Nanobody mutations against an OB domain-containing protein

The target is an OB domain-containing protein: MVNEVKYQDFAYNIGKVVKIRGKVAKEIWQHMTTIINSHDNMEYFDMEENYQIVVYSKDLISRSGTVELTGELIKIEGKHKNPKSKIHDDFYEFQLIVDSWKEVEID

The starting binder is this nanobody, numbered sequentially along its chain: EVQLVESGGGLVQPGGSLTLSCAASGFTFRYYVMAWYRQAPGKKRELVAGINPNGITNYMDSVKGRFTISRDNAKNSVYLQMNSLRAEDTAVYYCARHNSFEPDEDSVDHWGQGTLVTVSS

Here is the predicted structure of the unmutated complex.
């Protein structure tokens, strides 16, 4: 069973296959990025409630309408590069490795 | 032009609390990682806390549990709530905009003027 999740529930769904709904972004926010060799297309995806997530896919999504993405939710963590820094927790982001996607019909 | 204007600094007793504010203008605030830095006399400026566009935060060890960074994207503002203040928290505090995700000073492309926090009995 693959459930649609909201960004508020991402912390409970790390490593699971989930569904998210939104649109491919027109304006890019600052994000961590990484390399997913098997999914080498990287796009930015606007979810409901003004939240943007990085997504990785095998085939570009590149749709202007509402899309449902199904994929593995991952947590990306950066390690601090300055050894003299006293930062305890590095930034992290939730991102999606997309297995499939479909356009959502407008009611 | 990009402007970052801090306020809320002052003199406070040990154990006290203070809230710093940073009003941002001249850019699309929503898209940027924002941070608070501080510089005590005779020391290098250090990252205190950061917050990314989605609201994920990080903190230096000595302030974790005592300080809280937050943002209000509707007001283009970043805040630092400082509780349980100690003498070693005495510093000029700077609001900063990062030009990249990296949580260090090399990523800062704009600084505020700074606001002085003095923790003294």
């Amino acid at each position: 069973m693959v459930n649609e999740v909201k960004y508020q529930d991402f912390a409970y769904n790390i490593g699971k296959v989930v569904k998210i709904r939104g649109k491919v972004a027109k304006e890019i926010w600052q994000h961590m990025t990484t390399i997913i060799n098997s999914h080498d297309n990287m796009e930015y995806f606007d979810m409901e409630e003004n939240y943007q997530i990085v997504v990785y896919s095998k085939d570009l999504i590149s749709r202007s309408g509402t899309v449902e993405l199904t994929g593995e939710l991952i947590k990306i963590e950066g390690k601090h590069k300055n050894p003299k820094s006293k930062i305890h927790d590095d930034f992290y982001e939730f991102q999606l490795i997309v297995d499939s996607w479909k356009e959502v019909e407008i009611d | 032009e990009v402007q970052l204007v801090e306020s809320g600094g002052g003199l406070v007793q040990p154990g006290g609390s203070l809230t710093l504010s940073c009003a941002a203008s001249g850019f699309t605030f929503r898209y940027y990682v924002m941070a608070w830095y501080r510089q005590a006399p005779g020391k290098k400026r250090e990252l205190v806390a950061g917050i990314n566009p989605n609201g994920i935060t990080n903190y230096m060890d000595s302030v974790k549990g005592r300080f809280t960074i937050s943002r209000d994207n509707a007001k283009n503002s970043v805040y630092l709530q400082m509780n349980s203040l100690r003498a070693e928290d005495t510093a000029v505090y700077y609001c900063a905009r990062h030009n990249s995700f990296e949580p260090d000073e090399d990523s800062v492309d704009h600084w505020g003027q700074g606001t002085l926090v003095t923790v003294s009995s």

All structures and outcomes here are model-based predictions, untested by experiment.

Problem 1. Could you tell me whether N52→H + N54→L improves the binder's predicted affinity for the target?

Solution. No, predicted affinity drops sharply. In the starting binder's CDR2, N52 only grazes target F91, Y92 and E93, while N54 rests against target Y51 and hydrogen-bonds to the backbone of Q52. The variant cannot be placed reliably. Leucine's side chain cannot make that bond, which may contribute, but either mutation could be responsible. The starting binder remains the template, the best design so far, on which the next trial builds.

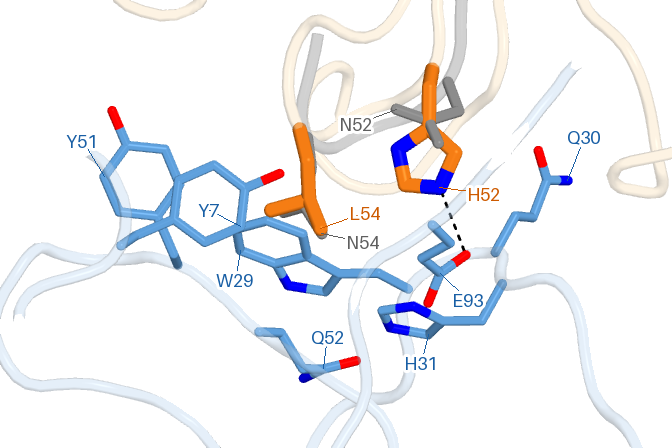
N52→H + N54→L is shown near target W29, Y51, Q52 and E93, with old side chains gray, new ones orange and target residues blue. These views use one predicted model apiece and draw its polar contacts as dashes; the description keeps to bonds found in a majority of the models.

Problem 2. Could you say whether T57→E is a favourable change for predicted binding?

Solution. It is predicted to be neutral. This CDR2 threonine brushes target F91, and glutamate only skims D90 and F91, so the position seems peripheral. Binder M60 also loses its contact with target K86. The template stays.

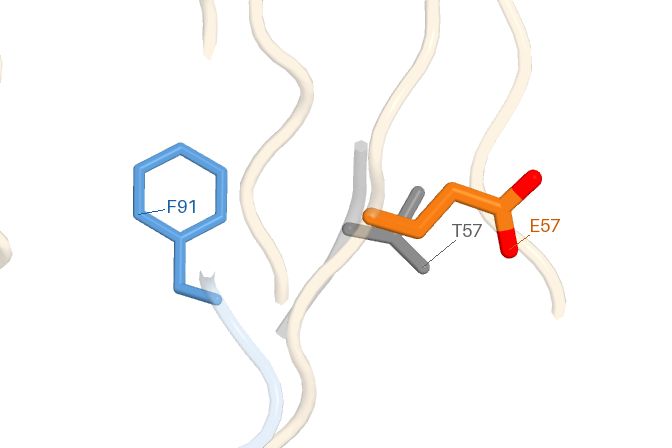
T57→E is shown beside target F91.

Problem 3. Does P53→A + S100→Y favour predicted binding or disfavour it?

Solution. It strongly disfavours predicted binding and is dropped. In the template, P53 in CDR2 lies against target W29, and S100 in CDR3 just reaches target Q30. No dependable complex emerges for the variant. Losing proline's rigid ring or adding a bulky tyrosine could each be to blame.

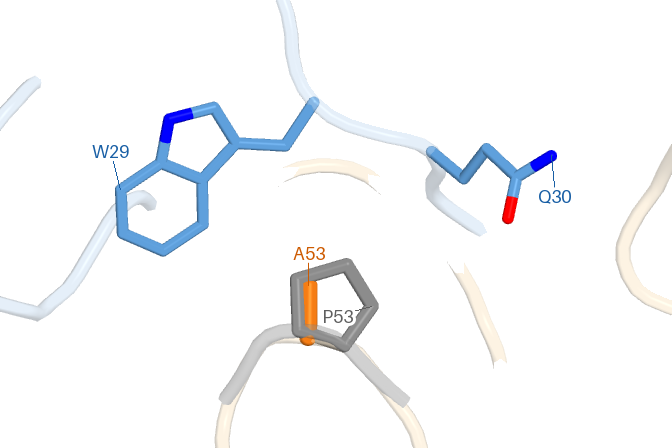
P53→A is shown with target W29 and Q30.

Problem 4. Does Y31→L improve the binder's predicted affinity?

Solution. No, predicted affinity is steady, and the template stays. Leucine keeps this CDR1 position's packing against target E27 and W29 and its backbone-to-backbone hydrogen bond with Q30, suggesting that an aromatic ring is unnecessary. Binder R30 trades a hydrogen bond to the target's N50 backbone for a salt bridge with E27, and binder M60 loses contact with target K86.

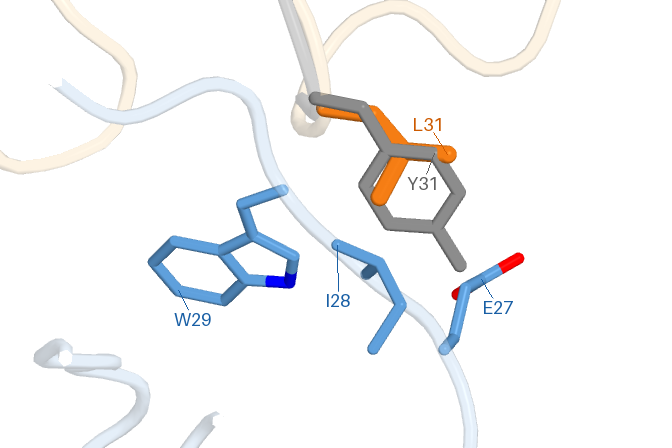
Y31→L is shown with target E27, I28 and W29.

Problem 5. Is Y31→I + I56→V a favourable change for predicted binding?

Solution. Yes, it is predicted to be favourable, and both mutations enter the template. Binder I31 retains tyrosine's contacts with target E27, W29 and Q30. In CDR2, V56 sits against target F91 as well as Y92, while binder R30 loses its hydrogen bond to the target's N50 backbone. The shorter valine may fit the aromatic pair better, but neither mutation can be credited alone.

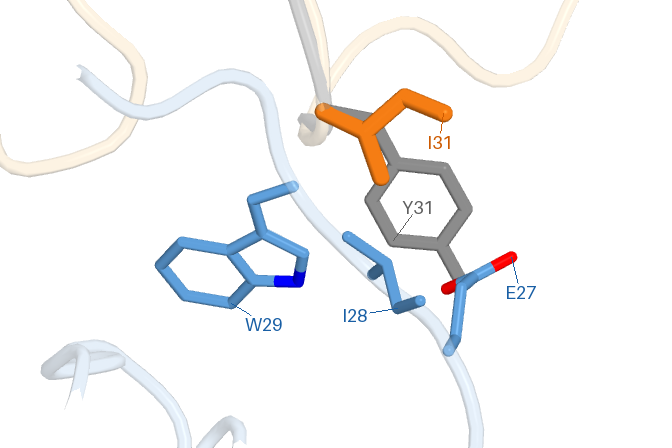
Y31→I is shown with target E27, I28 and W29.

Problem 6. Does E102→G favour modelled binding or disfavour it?

Solution. Neither, the prediction suggests. The template's E102, in CDR3, forms a salt bridge with target K81, whereas glycine makes no lasting contact. The charge pair apparently adds little, as often happens when water competes for both partners. The template keeps E102.

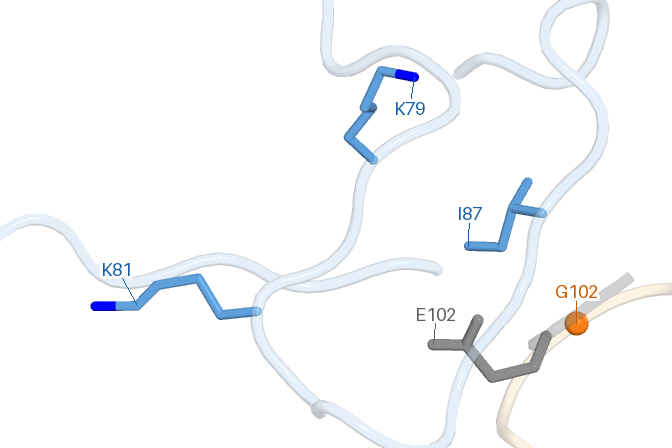
E102→G is shown with target K79, K81 and I87.

Problem 7. Can you tell me whether V56→G + F101→G improves predicted affinity?

Solution. No, predicted affinity falls steeply, and the template stays. Binder V56 had lain against target F91 and Y92, and F101 in CDR3 against target H31, M32, F91 and E93. The variant has no trustworthy placement. Two hydrophobic side chains vanish together, so this trial alone cannot show which loss matters.

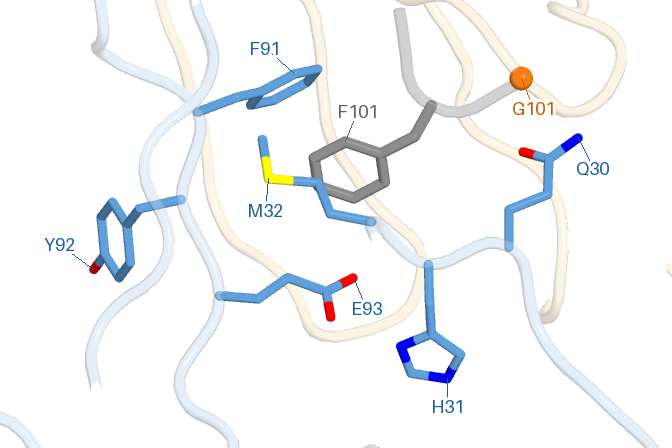
F101→G is shown near target H31, M32, F91 and E93, with the variant laid onto the template's pose.

Problem 8. Would you say that N54→G is a favourable change for predicted binding?

Solution. No, it is predicted to be highly unfavourable. The template's N54 nestles against target W29 and Y51 and hydrogen-bonds to the Q52 backbone. Glycine loses the bond and hardly reaches either ring. Asparagine probably suits this spot by supplying both packing and an amide that pairs with the target's main chain, and the template keeps it.

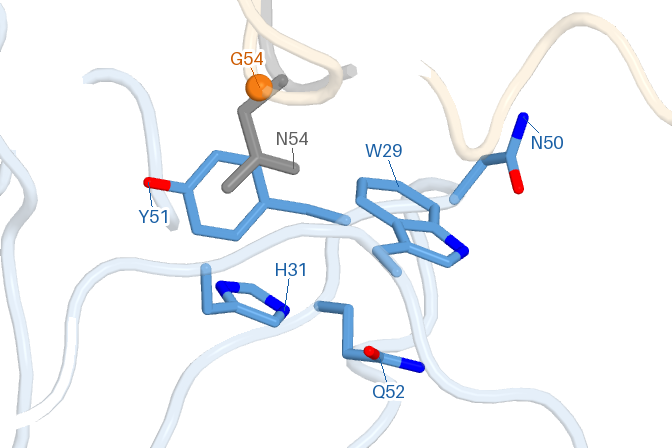
N54→G is shown with target W29, Y51 and Q52.

Problem 9. Does I31→R favour predicted binding or disfavour it?

Solution. Neither, it seems from the model. Arginine keeps the contacts with target E27, W29 and Q30, adding a salt bridge with E27 and a hydrogen bond to the I28 backbone. Binder R30 also regains its bond to target N50. The cost of ordering and desolvating a long, charged side chain may offset these gains. I31 stays.

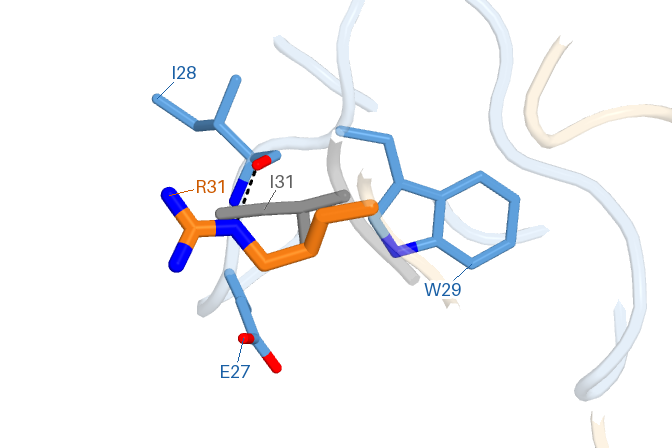
I31→R is shown with target E27, I28 and W29.

Problem 10. Does I31→F improve the binder's computed affinity?

Solution. No, computed affinity drops greatly, so I31 stays. Phenylalanine preserves the packing against target E27 and W29 and the backbone bond with Q30, though binder V33 stops packing against target Q30. The contacts do not explain so large a fall, especially as the similarly shaped tyrosine did about as well as leucine earlier.

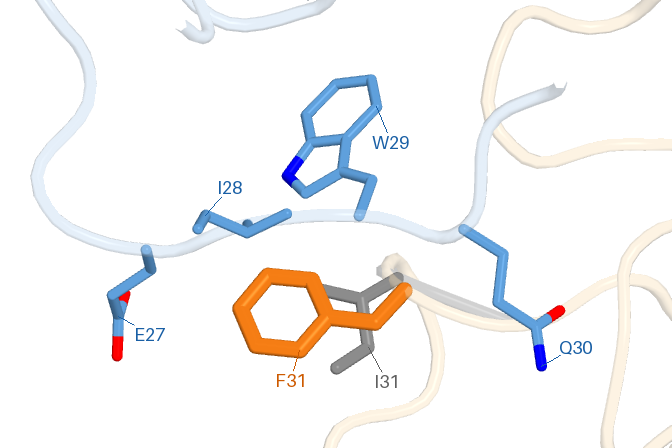
I31→F is shown with target E27, I28, W29 and Q30.

Problem 11. Could you say whether R30→N is a favourable change for modelled binding?

Solution. It is neutral in the model, neither favourable nor harmful. Arginine in CDR1 leans on target W29, while the shorter asparagine only brushes E27 and W29. That packing therefore appears dispensable. The template is unchanged.

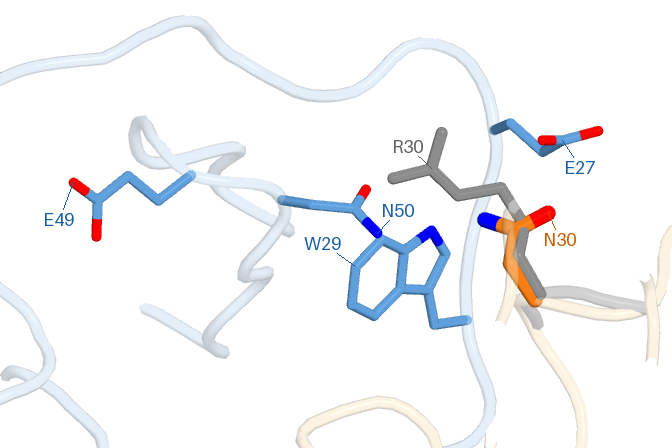
R30→N is shown with target E27, W29, E49 and N50.

Problem 12. Is P53→N expected to favour binding or disfavour it?

Solution. It is expected to disfavour binding heavily, and P53 stays. Proline's contact with target W29 gives way to a complex too uncertain to interpret. A polar, more flexible asparagine probably replaces neither proline's nonpolar surface against tryptophan nor its restraint on the CDR2 backbone.

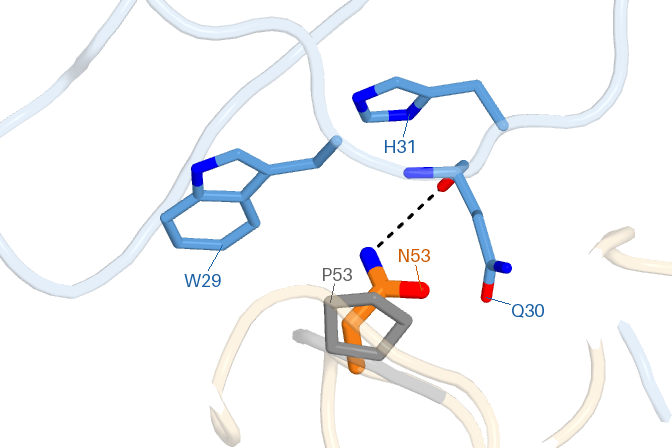
P53→N is shown with target W29, Q30 and H31.

Problem 13. Could you tell me whether P53→N + S100→T improves predicted affinity?

Solution. No, predicted affinity is far below that of the template, which stays. Binder P53 had met target W29, and binder S100 had grazed target Q30, but the variant has no reliable position. P53→N was damaging enough alone, and threonine at 100 does not rescue it.

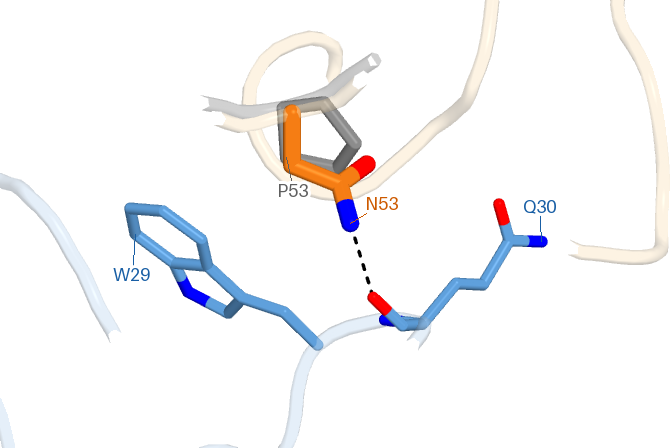
P53→N is shown with target W29 and Q30.

Problem 14. Is P53→I + F101→M a favourable change for predicted binding?

Solution. No, it is predicted to be very unfavourable and is dropped. It replaces the proline against target W29 and the phenylalanine against target H31, M32, F91 and E93, and the new contacts cannot be assigned with confidence. The mutations are not separated here, but every variant lacking P53 has fared badly, hinting that hydrophobicity cannot substitute for proline's shape.

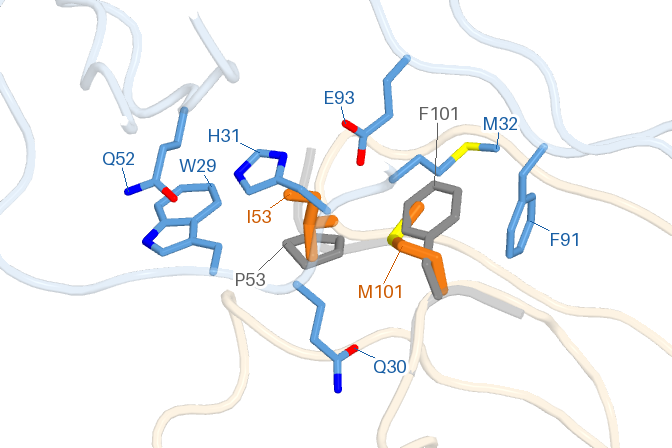
P53→I + F101→M is shown with target W29, H31, M32, F91 and E93.

Problem 15. Does F101→G favour predicted binding or disfavour it?

Solution. It favours predicted binding and joins the template. Phenylalanine's packing against target H31, M32, F91 and E93 becomes glancing contact with Q30, H31, M32 and F91, and binder V33 stops packing against target Q30. Lost contacts do not explain a gain, though glycine may relieve crowding or strain in CDR3. The result suggests that the fall in trial 7 came from V56→G, alone or through the combination.

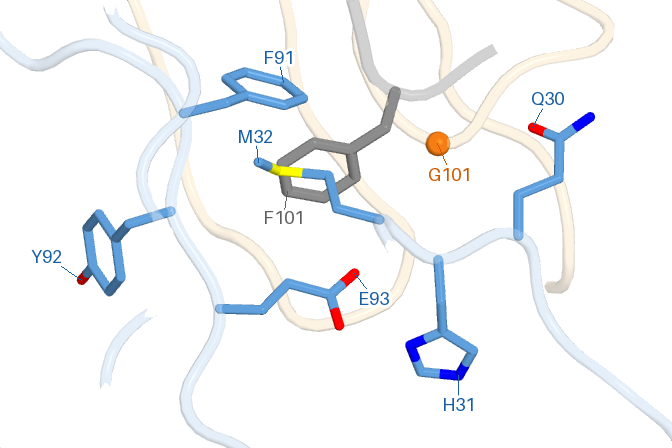
F101→G is shown with target Q30, H31, M32, F91 and E93.

Problem 16. Does E102→Q improve the binder's predicted affinity?

Solution. No, predicted affinity holds steady. In the present template E102 rests against target M32, and glutamine, similar in shape but uncharged, does likewise. As in trial 6, the negative charge seems unimportant. The template keeps E102.

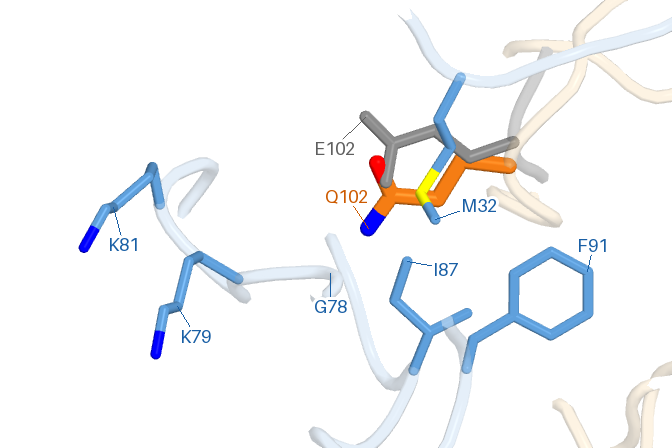
E102→Q is shown with target M32, K81 and F91.

Problem 17. Could you say whether N58→G is a favourable change for predicted binding?

Solution. Yes, it is predicted to be favourable, and the template takes G58. Asparagine in CDR2 had pressed against target I87 and F91, whereas glycine only skims D90 and F91. The backbone of binder Y59 gains a hydrogen bond to target D90, binder framework residue K64 switches its salt bridge from target D89 to D90, and binder V33 loses its packing against target F91. Removing the side chain may give this target loop room to settle differently.

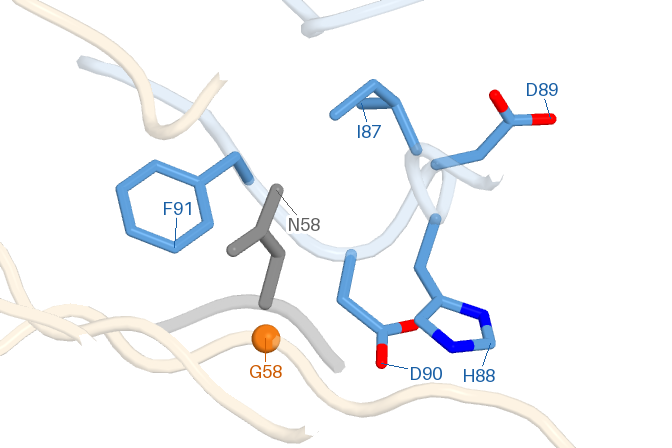
N58→G is shown with target I87, D89, D90 and F91.

Problem 18. Does G58→S favour modelled binding or disfavour it?

Solution. Neither, according to the prediction, so G58 stays. Where glycine made only faint contact, serine hydrogen-bonds to target H88 and sits against H88, D90 and F91. Binder L47 gains packing and a backbone hydrogen bond with target H88, but binder Y59 loses its bond to target D90, and binder E102 its contact with target K81. Serine seems small enough to fit, with gains and losses roughly cancelling.

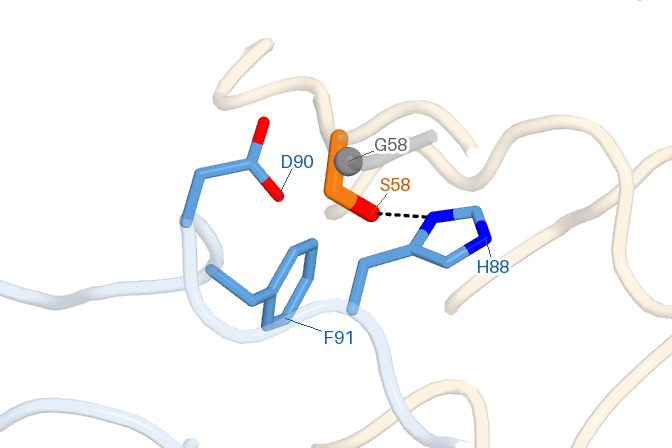
G58→S is shown with target H88, D90 and F91.

Problem 19. Can you tell me whether Y59→N improves predicted affinity?

Solution. No, predicted affinity is about the same. This CDR2 position hydrogen-bonds to target D90 through its backbone with either residue, which probably explains why the swap matters little. The template stays.

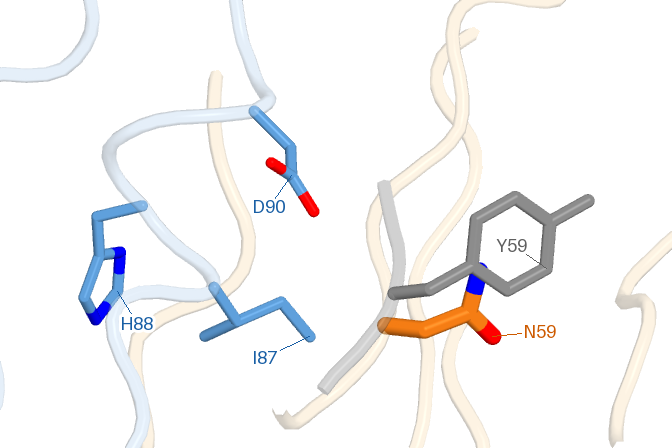
Y59→N is shown with target I87, H88 and D90.

The best design overall is the template from trial 17, carrying Y31→I + I56→V + N58→G + F101→G. Its interface is modelled with confidence, and it is predicted to bind far better than the starting binder.

Its sequence is: EVQLVESGGGLVQPGGSLTLSCAASGFTFRIYVMAWYRQAPGKKRELVAGINPNGVTGYMDSVKGRFTISRDNAKNSVYLQMNSLRAEDTAVYYCARHNSGEPDEDSVDHWGQGTLVTVSS

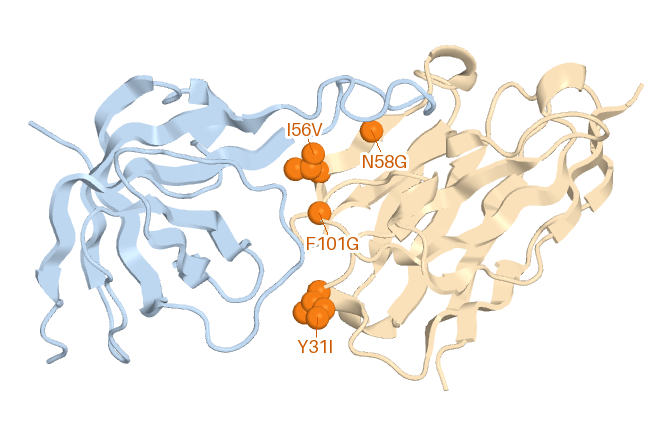
The whole final complex is shown with the target pale blue, the binder pale orange and the side chains that differ from the start as orange spheres.

The predictions favour a binder whose CDR2 fits closely against the target's aromatic residues. That means proline at 53 against target W29, asparagine at 54 to meet target W29 and Y51 and bond to the Q52 backbone, and probably a compact hydrophobic residue such as valine at 56 against target F91 and Y92. The binder's backbone also holds target Q30 from positions 31, 33 and 98, and target D90 from position 59, supported by a salt bridge from binder K64.

Elsewhere on the binder, the predictions favour isoleucine or arginine at 31, glycine or serine at 58, and glycine over phenylalanine at 101. They are largely indifferent to the mutations tried at 30, 57, 59 and 102. They argue against replacing P53 or N54, placing phenylalanine at 31 and, less directly, reducing 56 to glycine. Added salt bridges and hydrogen bonds do not reliably raise predicted affinity for this target, and at 58 and 101 it rises when a side chain is removed.